User: The target is a LUD domain-containing protein from Sphingobacteriales: MFAEQLTAVSGNFIYCENGIEFIENILQLAEKFNWRKIYCWEQELQNILSEYEFPFYKTDKDFELAEVGITLCEALIARNGSVMVSNQSAAGRRLSIFPHHHIVVARTGQLVMDLKDAFKLIKNKYGNQIPSMISTITGPSRTADIEKTLVLGAHGPKELFVFLIEDFS

The starting design is a 68-residue minibinder: NLIVNFHFSKEVDDPEFLEEMTESVRETLESISEDSDFLDEFDEIKVLEIRVYDGNGKLVAFYRKKLN

Where does it sit?

Advisor: The binder's first strand pairs with the target's backbone from Ser132 to Thr138. Its helices and loops cover target Leu115 and Phe119, with acidic side chains meeting target Lys116 and Lys123. All structures and outcomes here are computed predictions, with no binding measurements behind them.

User: The first candidate changes binder glutamate 11 to aspartate and phenylalanine 38 to asparagine. Which bin: stronger binder, weaker binder, or no change?

Advisor: Weaker, as predicted. In the parent sequence, meaning the best design so far, loop residue Glu11 rests on target Ser10, and Phe38 in the second helix lies against target Lys116 and Phe119. The candidate cannot be placed reliably, so lost aromatic packing is only a possible cause.

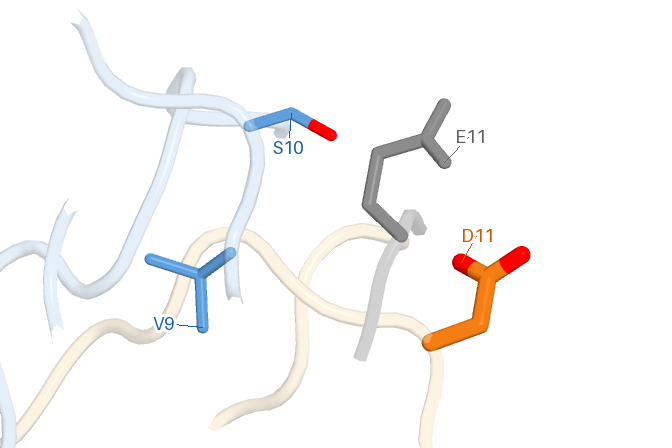
Glutamate 11 to aspartate, overlaid on the parent's pose near target Val9 and Ser10, with the old side chain gray, the new one orange and target residues blue. Each close-up shows one of several predicted models, with close polar atoms joined by dashes; the text counts only contacts that most of the models share.

User: Evaluate isoleucine 3 to threonine with phenylalanine 42 to aspartate: better, worse, or equivalent?

Advisor: A worse predicted binder. Thr3 keeps the strand pairing but loses packing on target Met133. Loop residue Phe42 sits among target Phe119, Lys123 and Ile130, whereas Asp42 only grazes target Asn128, and the binder shifts. A carboxylate probably suits that greasy patch poorly, though neither edit is isolated.

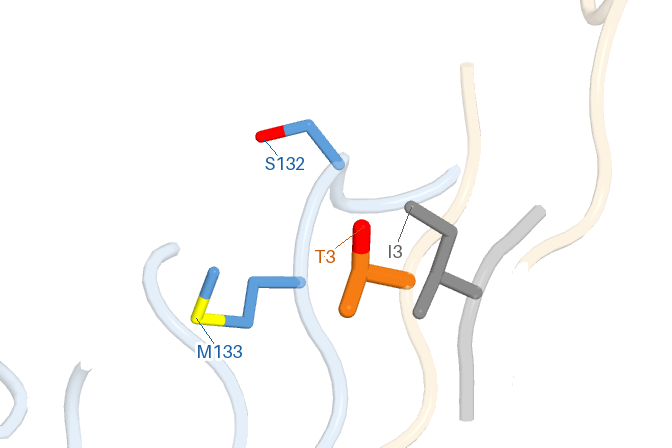
Isoleucine 3 to threonine, beside target Ser132 and Met133.

User: Do serine 9 to aspartate, aspartate 35 to asparagine and glycine 55 to phenylalanine weaken binding?

Advisor: Yes, predicted binding is far weaker. In the parent's loops, Ser9 pairs with target Thr138, Asp35 forms a salt bridge with target Lys116, and Gly55 brushes target Arg142. No dependable pose emerges, so contacts cannot say which edit hurts.

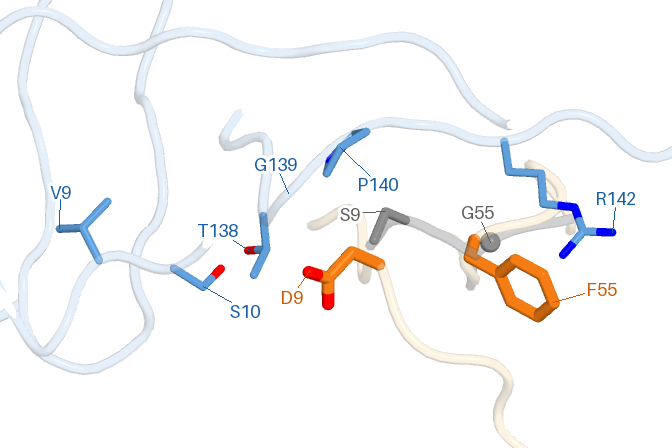
Serine 9 to aspartate and glycine 55 to phenylalanine, with target Thr138, Pro140 and Arg142.

User: Predict how lysine 10 to glutamine and valine 12 to leucine affect target engagement.

Advisor: No change is expected, so the parent sequence stays. Gln10 replaces a like-charge approach to target Arg142 with a hydrogen bond, and Leu12 touches target Val9 as valine does. The loop's chemistry looks friendlier, yet brings no evident gain.

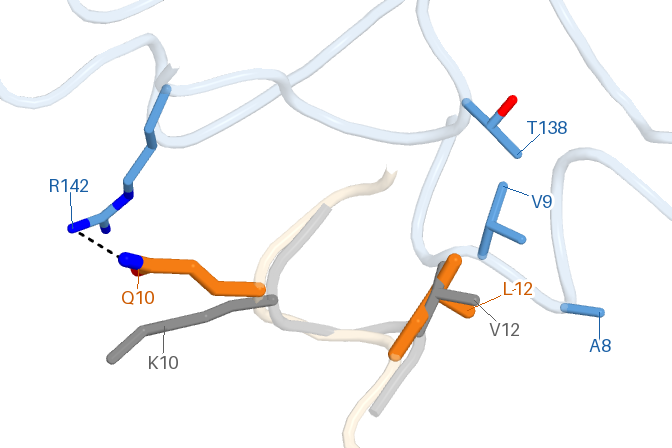
Lysine 10 to glutamine and valine 12 to leucine, with target Val9 and Arg142.

User: Sort serine 9 to lysine with phenylalanine 42 to tryptophan: stronger, weaker, or no change?

Advisor: Weaker in the prediction. Lys9 keeps the backbone bond to target Thr138 but trades contact with target Pro140 for Glu159. Trp42 retains phenylalanine's partners and adds target Ile122, while binder Glu41 stops packing against target Lys123. Extra bulk at either position may unsettle its neighbors.

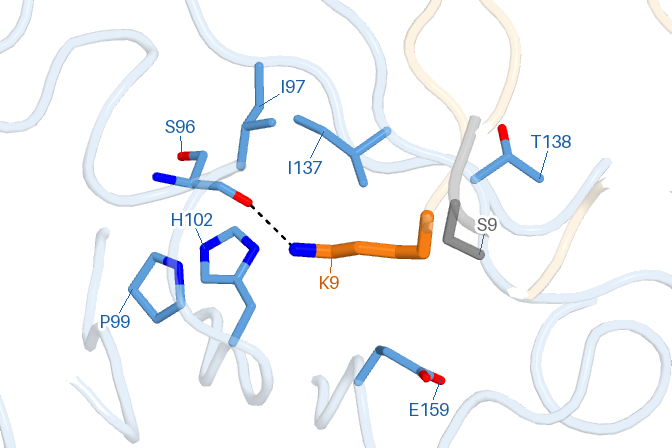
Serine 9 to lysine, with the old binder overlaid on the new pose near target Thr138 and Glu159.

User: Is phenylalanine 6 to leucine with glutamate 44 to aspartate better, worse, or equivalent?

Advisor: Equivalent, as modelled, and neither is kept. On the first strand, Leu6 holds target Thr136 but no longer reaches Leu115. Loop residue Asp44 preserves the salt bridge to target Lys123, suggesting that a shorter acid suffices.

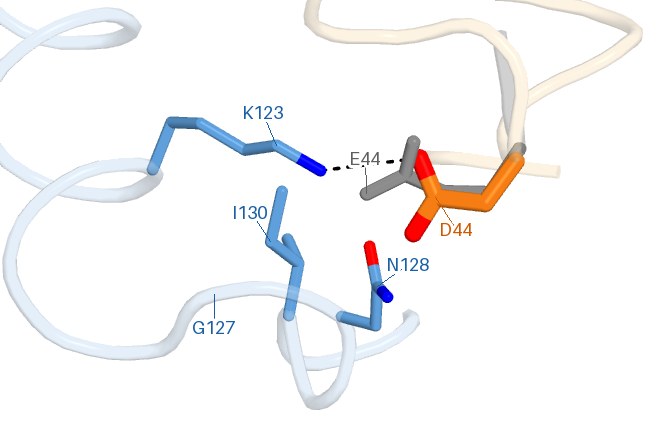
Glutamate 44 to aspartate, near target Lys123 and Ile130.

User: Do histidine 7 to arginine and glutamate 11 to glycine make a weaker binder?

Advisor: No, predicted binding is about unchanged, and the parent sequence stands. Arg7 keeps the strand's backbone bonds to target Thr136 and Thr138 but loses contact with Thr143. Gly11 gives up target Ser10. Those side-chain contacts seem dispensable in this parent.

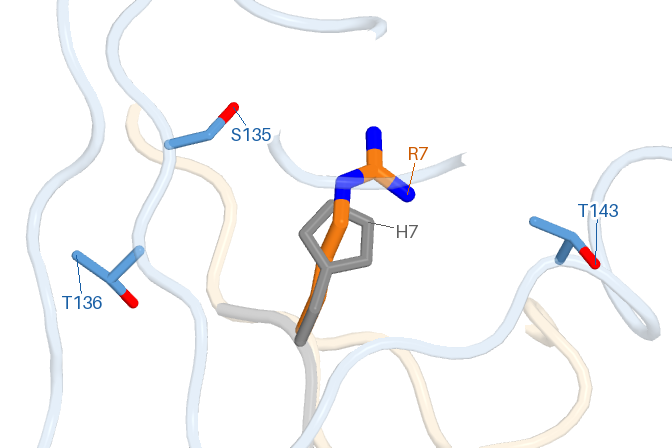
Histidine 7 to arginine, with target Ser135, Thr136 and Thr143.

User: What do leucine 2 to valine and glutamate 11 to lysine mean for engagement?

Advisor: Stronger engagement is predicted, and both enter the parent sequence. At the strand's start, Val2 keeps target Phe119 while dropping Ile134. Lys11 touches target Ser10, as glutamate does. Elsewhere, binder Ser9 gains a hydrogen bond to the backbone of target Pro140, and binder Phe42 reaches target Lys120. The benefit may lie in this resettling, with neither edit separately responsible as far as can be told.

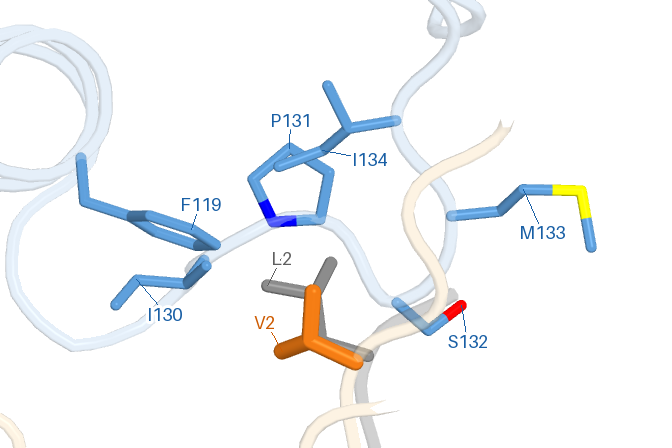
Leucine 2 to valine, near target Phe119 and Ile134.

User: Which bin fits serine 9 to alanine with aspartate 35 to asparagine: stronger, weaker, or no change?

Advisor: Weaker predicted binding. Ala9 keeps the backbone pairing but has no hydroxyl to offer target Pro140. Neutral Asn35 loses the salt bridge to target Lys116, and binder Ser31 loses its hydrogen bond to that lysine too. Either site could account for the decline.

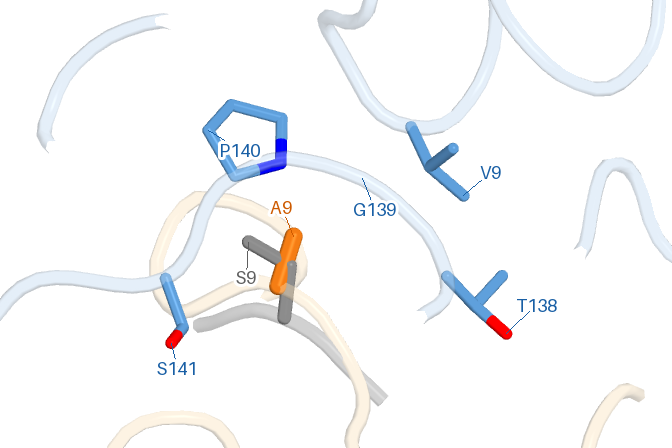
Serine 9 to alanine, beside target Thr138, Gly139 and Pro140.

User: Evaluate phenylalanine 6 to histidine with histidine 7 to tyrosine.

Advisor: A worse binder, by prediction. His6 adds a hydrogen bond to target Thr136 but leaves Leu115, while Tyr7 stays paired and touches target Ser135. Neighboring binder Asn5 loses a hydrogen bond to target Thr136, so the strand may sit less well.

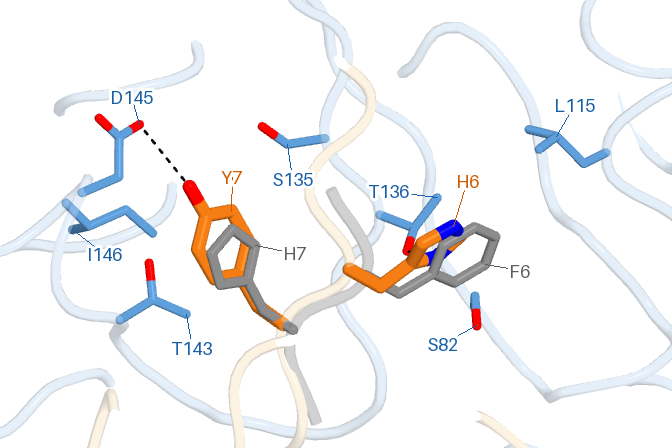
Phenylalanine 6 to histidine and histidine 7 to tyrosine, with target Leu115, Ser135 and Thr136.

User: Does isoleucine 3 to threonine with threonine 28 to serine weaken the binder?

Advisor: No, it is predicted to be stronger, and both edits carry forward. Thr3 again stays paired while losing target Met133. In the first helix, Ser28 exchanges packing on target Leu115 for a hydrogen bond to target Asp114, and binder Ile32 settles onto target Leu115 and Phe119. The smaller residue may let the helix seat better. This also points to Asp42 as the likelier problem in the earlier Thr3 candidate.

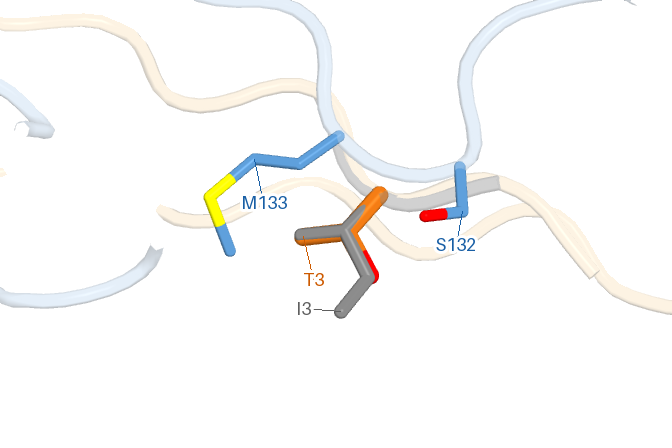
Isoleucine 3 to threonine, with target Ser132 and Met133.

User: Predict engagement after histidine 7 to tyrosine, phenylalanine 8 to tyrosine and phenylalanine 38 to tyrosine.

Advisor: It is expected to be far weaker. In this parent, His7 hydrogen-bonds to target Thr143 and Asp145, and Tyr7 loses those bonds. Tyr8 still lies on target Thr138. Tyr38 bonds to the backbone of target Lys116 but leaves Phe119 for Lys120. The changes at binder positions 7 and 38 both look costly.

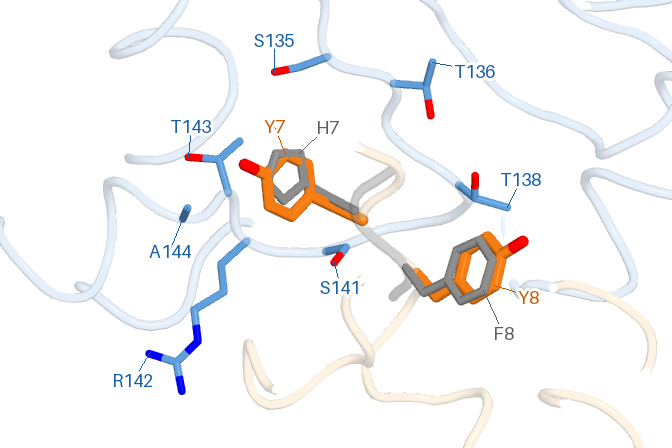
Histidine 7 to tyrosine and phenylalanine 8 to tyrosine, near target Thr138 and Thr143.

User: Sort histidine 7 to arginine with serine 24 to phenylalanine: stronger, weaker, or no change?

Advisor: Weaker, as computed. Arg7 lies against target Arg142 and Thr143 without histidine's side-chain hydrogen bonds. In the first helix, Phe24 swaps a hydrogen bond to target Asn80 for packing on Arg79. Arginine is tolerated in the starting design, perhaps because histidine has no such bonds to lose there, but Phe24 could also be responsible.

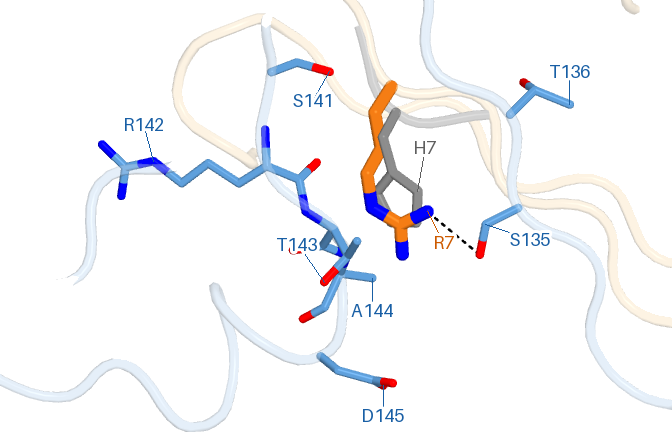
Histidine 7 to arginine, with target Arg142, Thr143 and Asp145.

User: Is phenylalanine 6 to proline with glutamate 27 to phenylalanine better, worse, or equivalent?

Advisor: Far worse in the prediction. Pro6 scarcely reaches target Thr136, and proline, lacking a backbone NH, generally disrupts strands. Phe27 forfeits the first helix's salt bridge to target Arg79 and finds no lasting partner. Binder Ser28 also loses target Asp114, so both strand and helix appear to suffer.

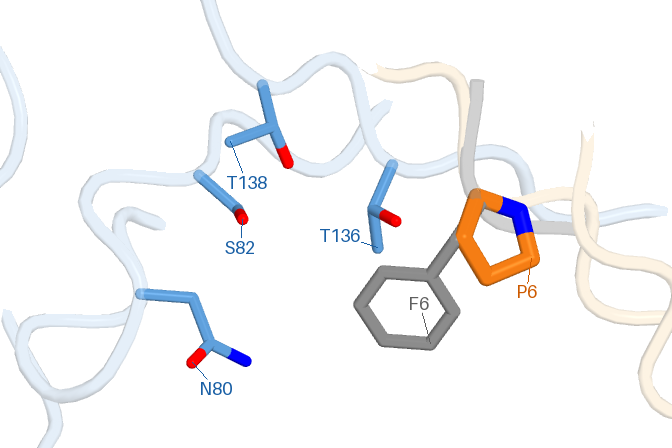
Phenylalanine 6 to proline, near target Thr136 and Thr138.

User: Do valine 4 to tyrosine and serine 31 to aspartate weaken binding?

Advisor: Yes, modelled binding is weaker. On the strand, Tyr4 reaches target Leu115 and Thr136 but gives up valine's contact with Phe119. On the helix, Asp31 replaces a hydrogen bond to target Lys116 with a salt bridge to Arg79, yet approaches target Asp114. Repulsion or altered packing may outweigh the gains.

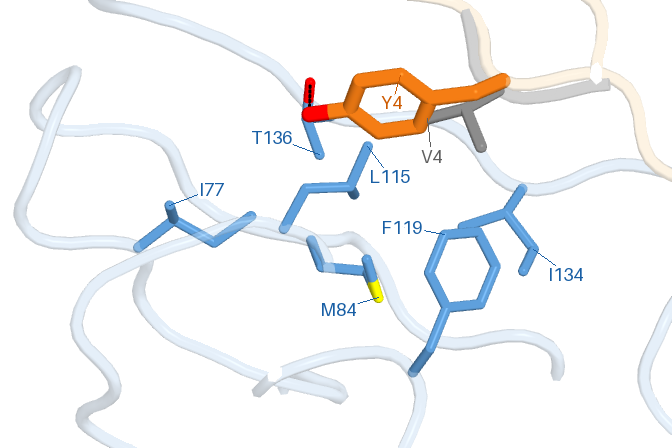
Valine 4 to tyrosine, among target Leu115, Phe119, Ile134 and Thr136.

User: How do histidine 7 to leucine and phenylalanine 38 to leucine affect engagement?

Advisor: Weaker engagement is expected. Leu7 touches target Thr143, but its side chain cannot hydrogen-bond there or to Asp145. Leu38 keeps target Lys116 while exchanging Phe119 for Lys120. Being hydrophobic is apparently not enough for at least one of these positions.

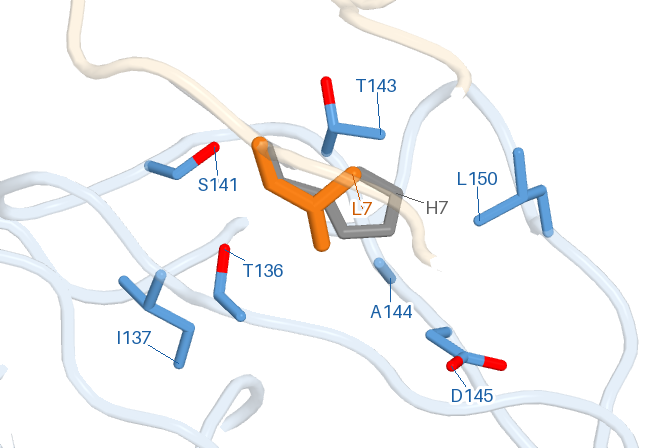
Histidine 7 to leucine, near target Thr143 and Asp145.

User: Sort phenylalanine 6 to tyrosine, phenylalanine 8 to isoleucine and glutamate 41 to asparagine: stronger, weaker, or no change?

Advisor: Stronger by prediction, and all three join the parent sequence. Tyr6 stays on target Thr136, while Ile8 largely withdraws from target Thr138. In the second helix, Asn41 keeps its backbone bond to target Lys123 but loses the packing. Elsewhere, binder Lys11 gains target Pro140, and binder Ser24 bonds to target Arg79. The edited residues' own contacts do not explain the improvement.

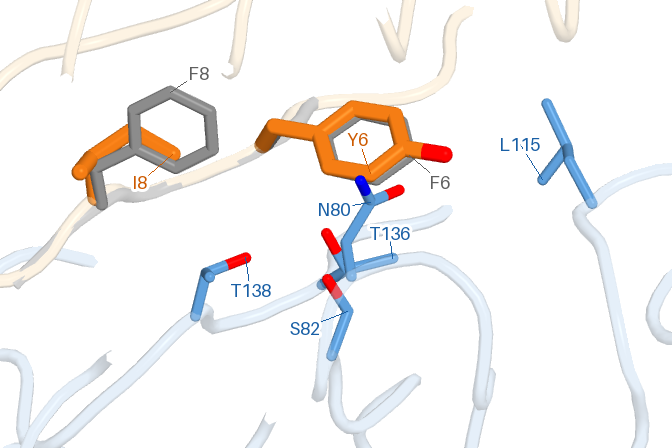
Phenylalanine 6 to tyrosine and phenylalanine 8 to isoleucine, with target Thr136 and Thr138.

User: Evaluate histidine 7 to arginine with methionine 21 to glutamine.

Advisor: A worse predicted binder. Arg7 retains only the backbone pairing, losing histidine's packing on target Ile137 and Thr143 and its bond to Asp145. In the first helix, Gln21 turns packing on target Asn80 into a hydrogen bond. Losing histidine's fit is a plausible cause, though the edits are not separated.

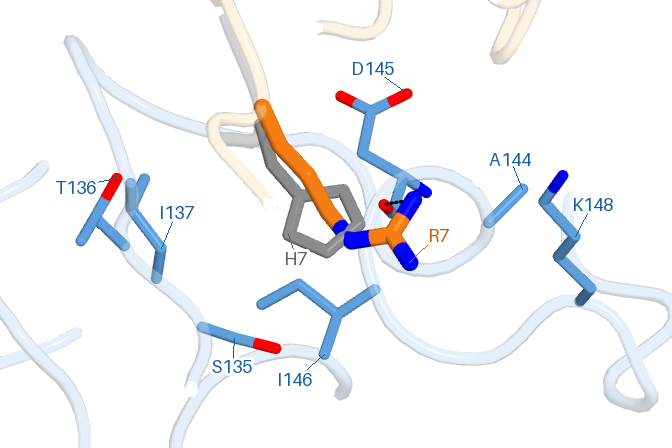
Histidine 7 to arginine, beside target Ile137 and Asp145.

User: Which design is best overall?

Advisor: The predictions favor this sequence: NVTVNYHISKKVDDPEFLEEMTESVRESLESISEDSDFLDNFDEIKVLEIRVYDGNGKLVAFYRKKLN

It carries Val2, Thr3, Tyr6, Ile8, Lys11, Ser28 and Asn41, and is predicted to be far better than the start, with a confidently modelled interface.

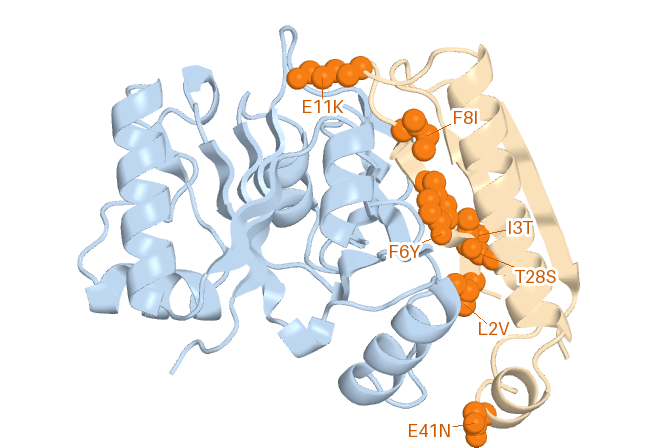
The whole final complex, with the target pale blue, the binder pale orange and side chains that differ from the start as orange spheres.

User: What does this target want from a binder?

Advisor: The predictions favor backbone pairing from binder positions 3, 5, 7 and 9 to the target stretch from Ser132 to Thr138. Along it, they prefer histidine at 7, reaching target Asp145, and serine at 9, bonding to target Pro140. Binder position 6 accepts phenylalanine, leucine or tyrosine.

They also favor hydrophobic cover over target Phe119, from compact binder Val2, Val4 and Ile32 and aromatic Phe38 and Phe42. Around that patch, acids at binder positions 27, 35 and 44 meet target Arg79, Lys116 and Lys123, while binder serines 24, 28 and 31 supply hydrogen bonds.

They disfavor proline in the pairing strand, aspartate at binder position 31 or 42, replacing Phe38, and removing the acids at 27 and 35. Because every candidate combines edits, each of these single-position preferences remains an inference.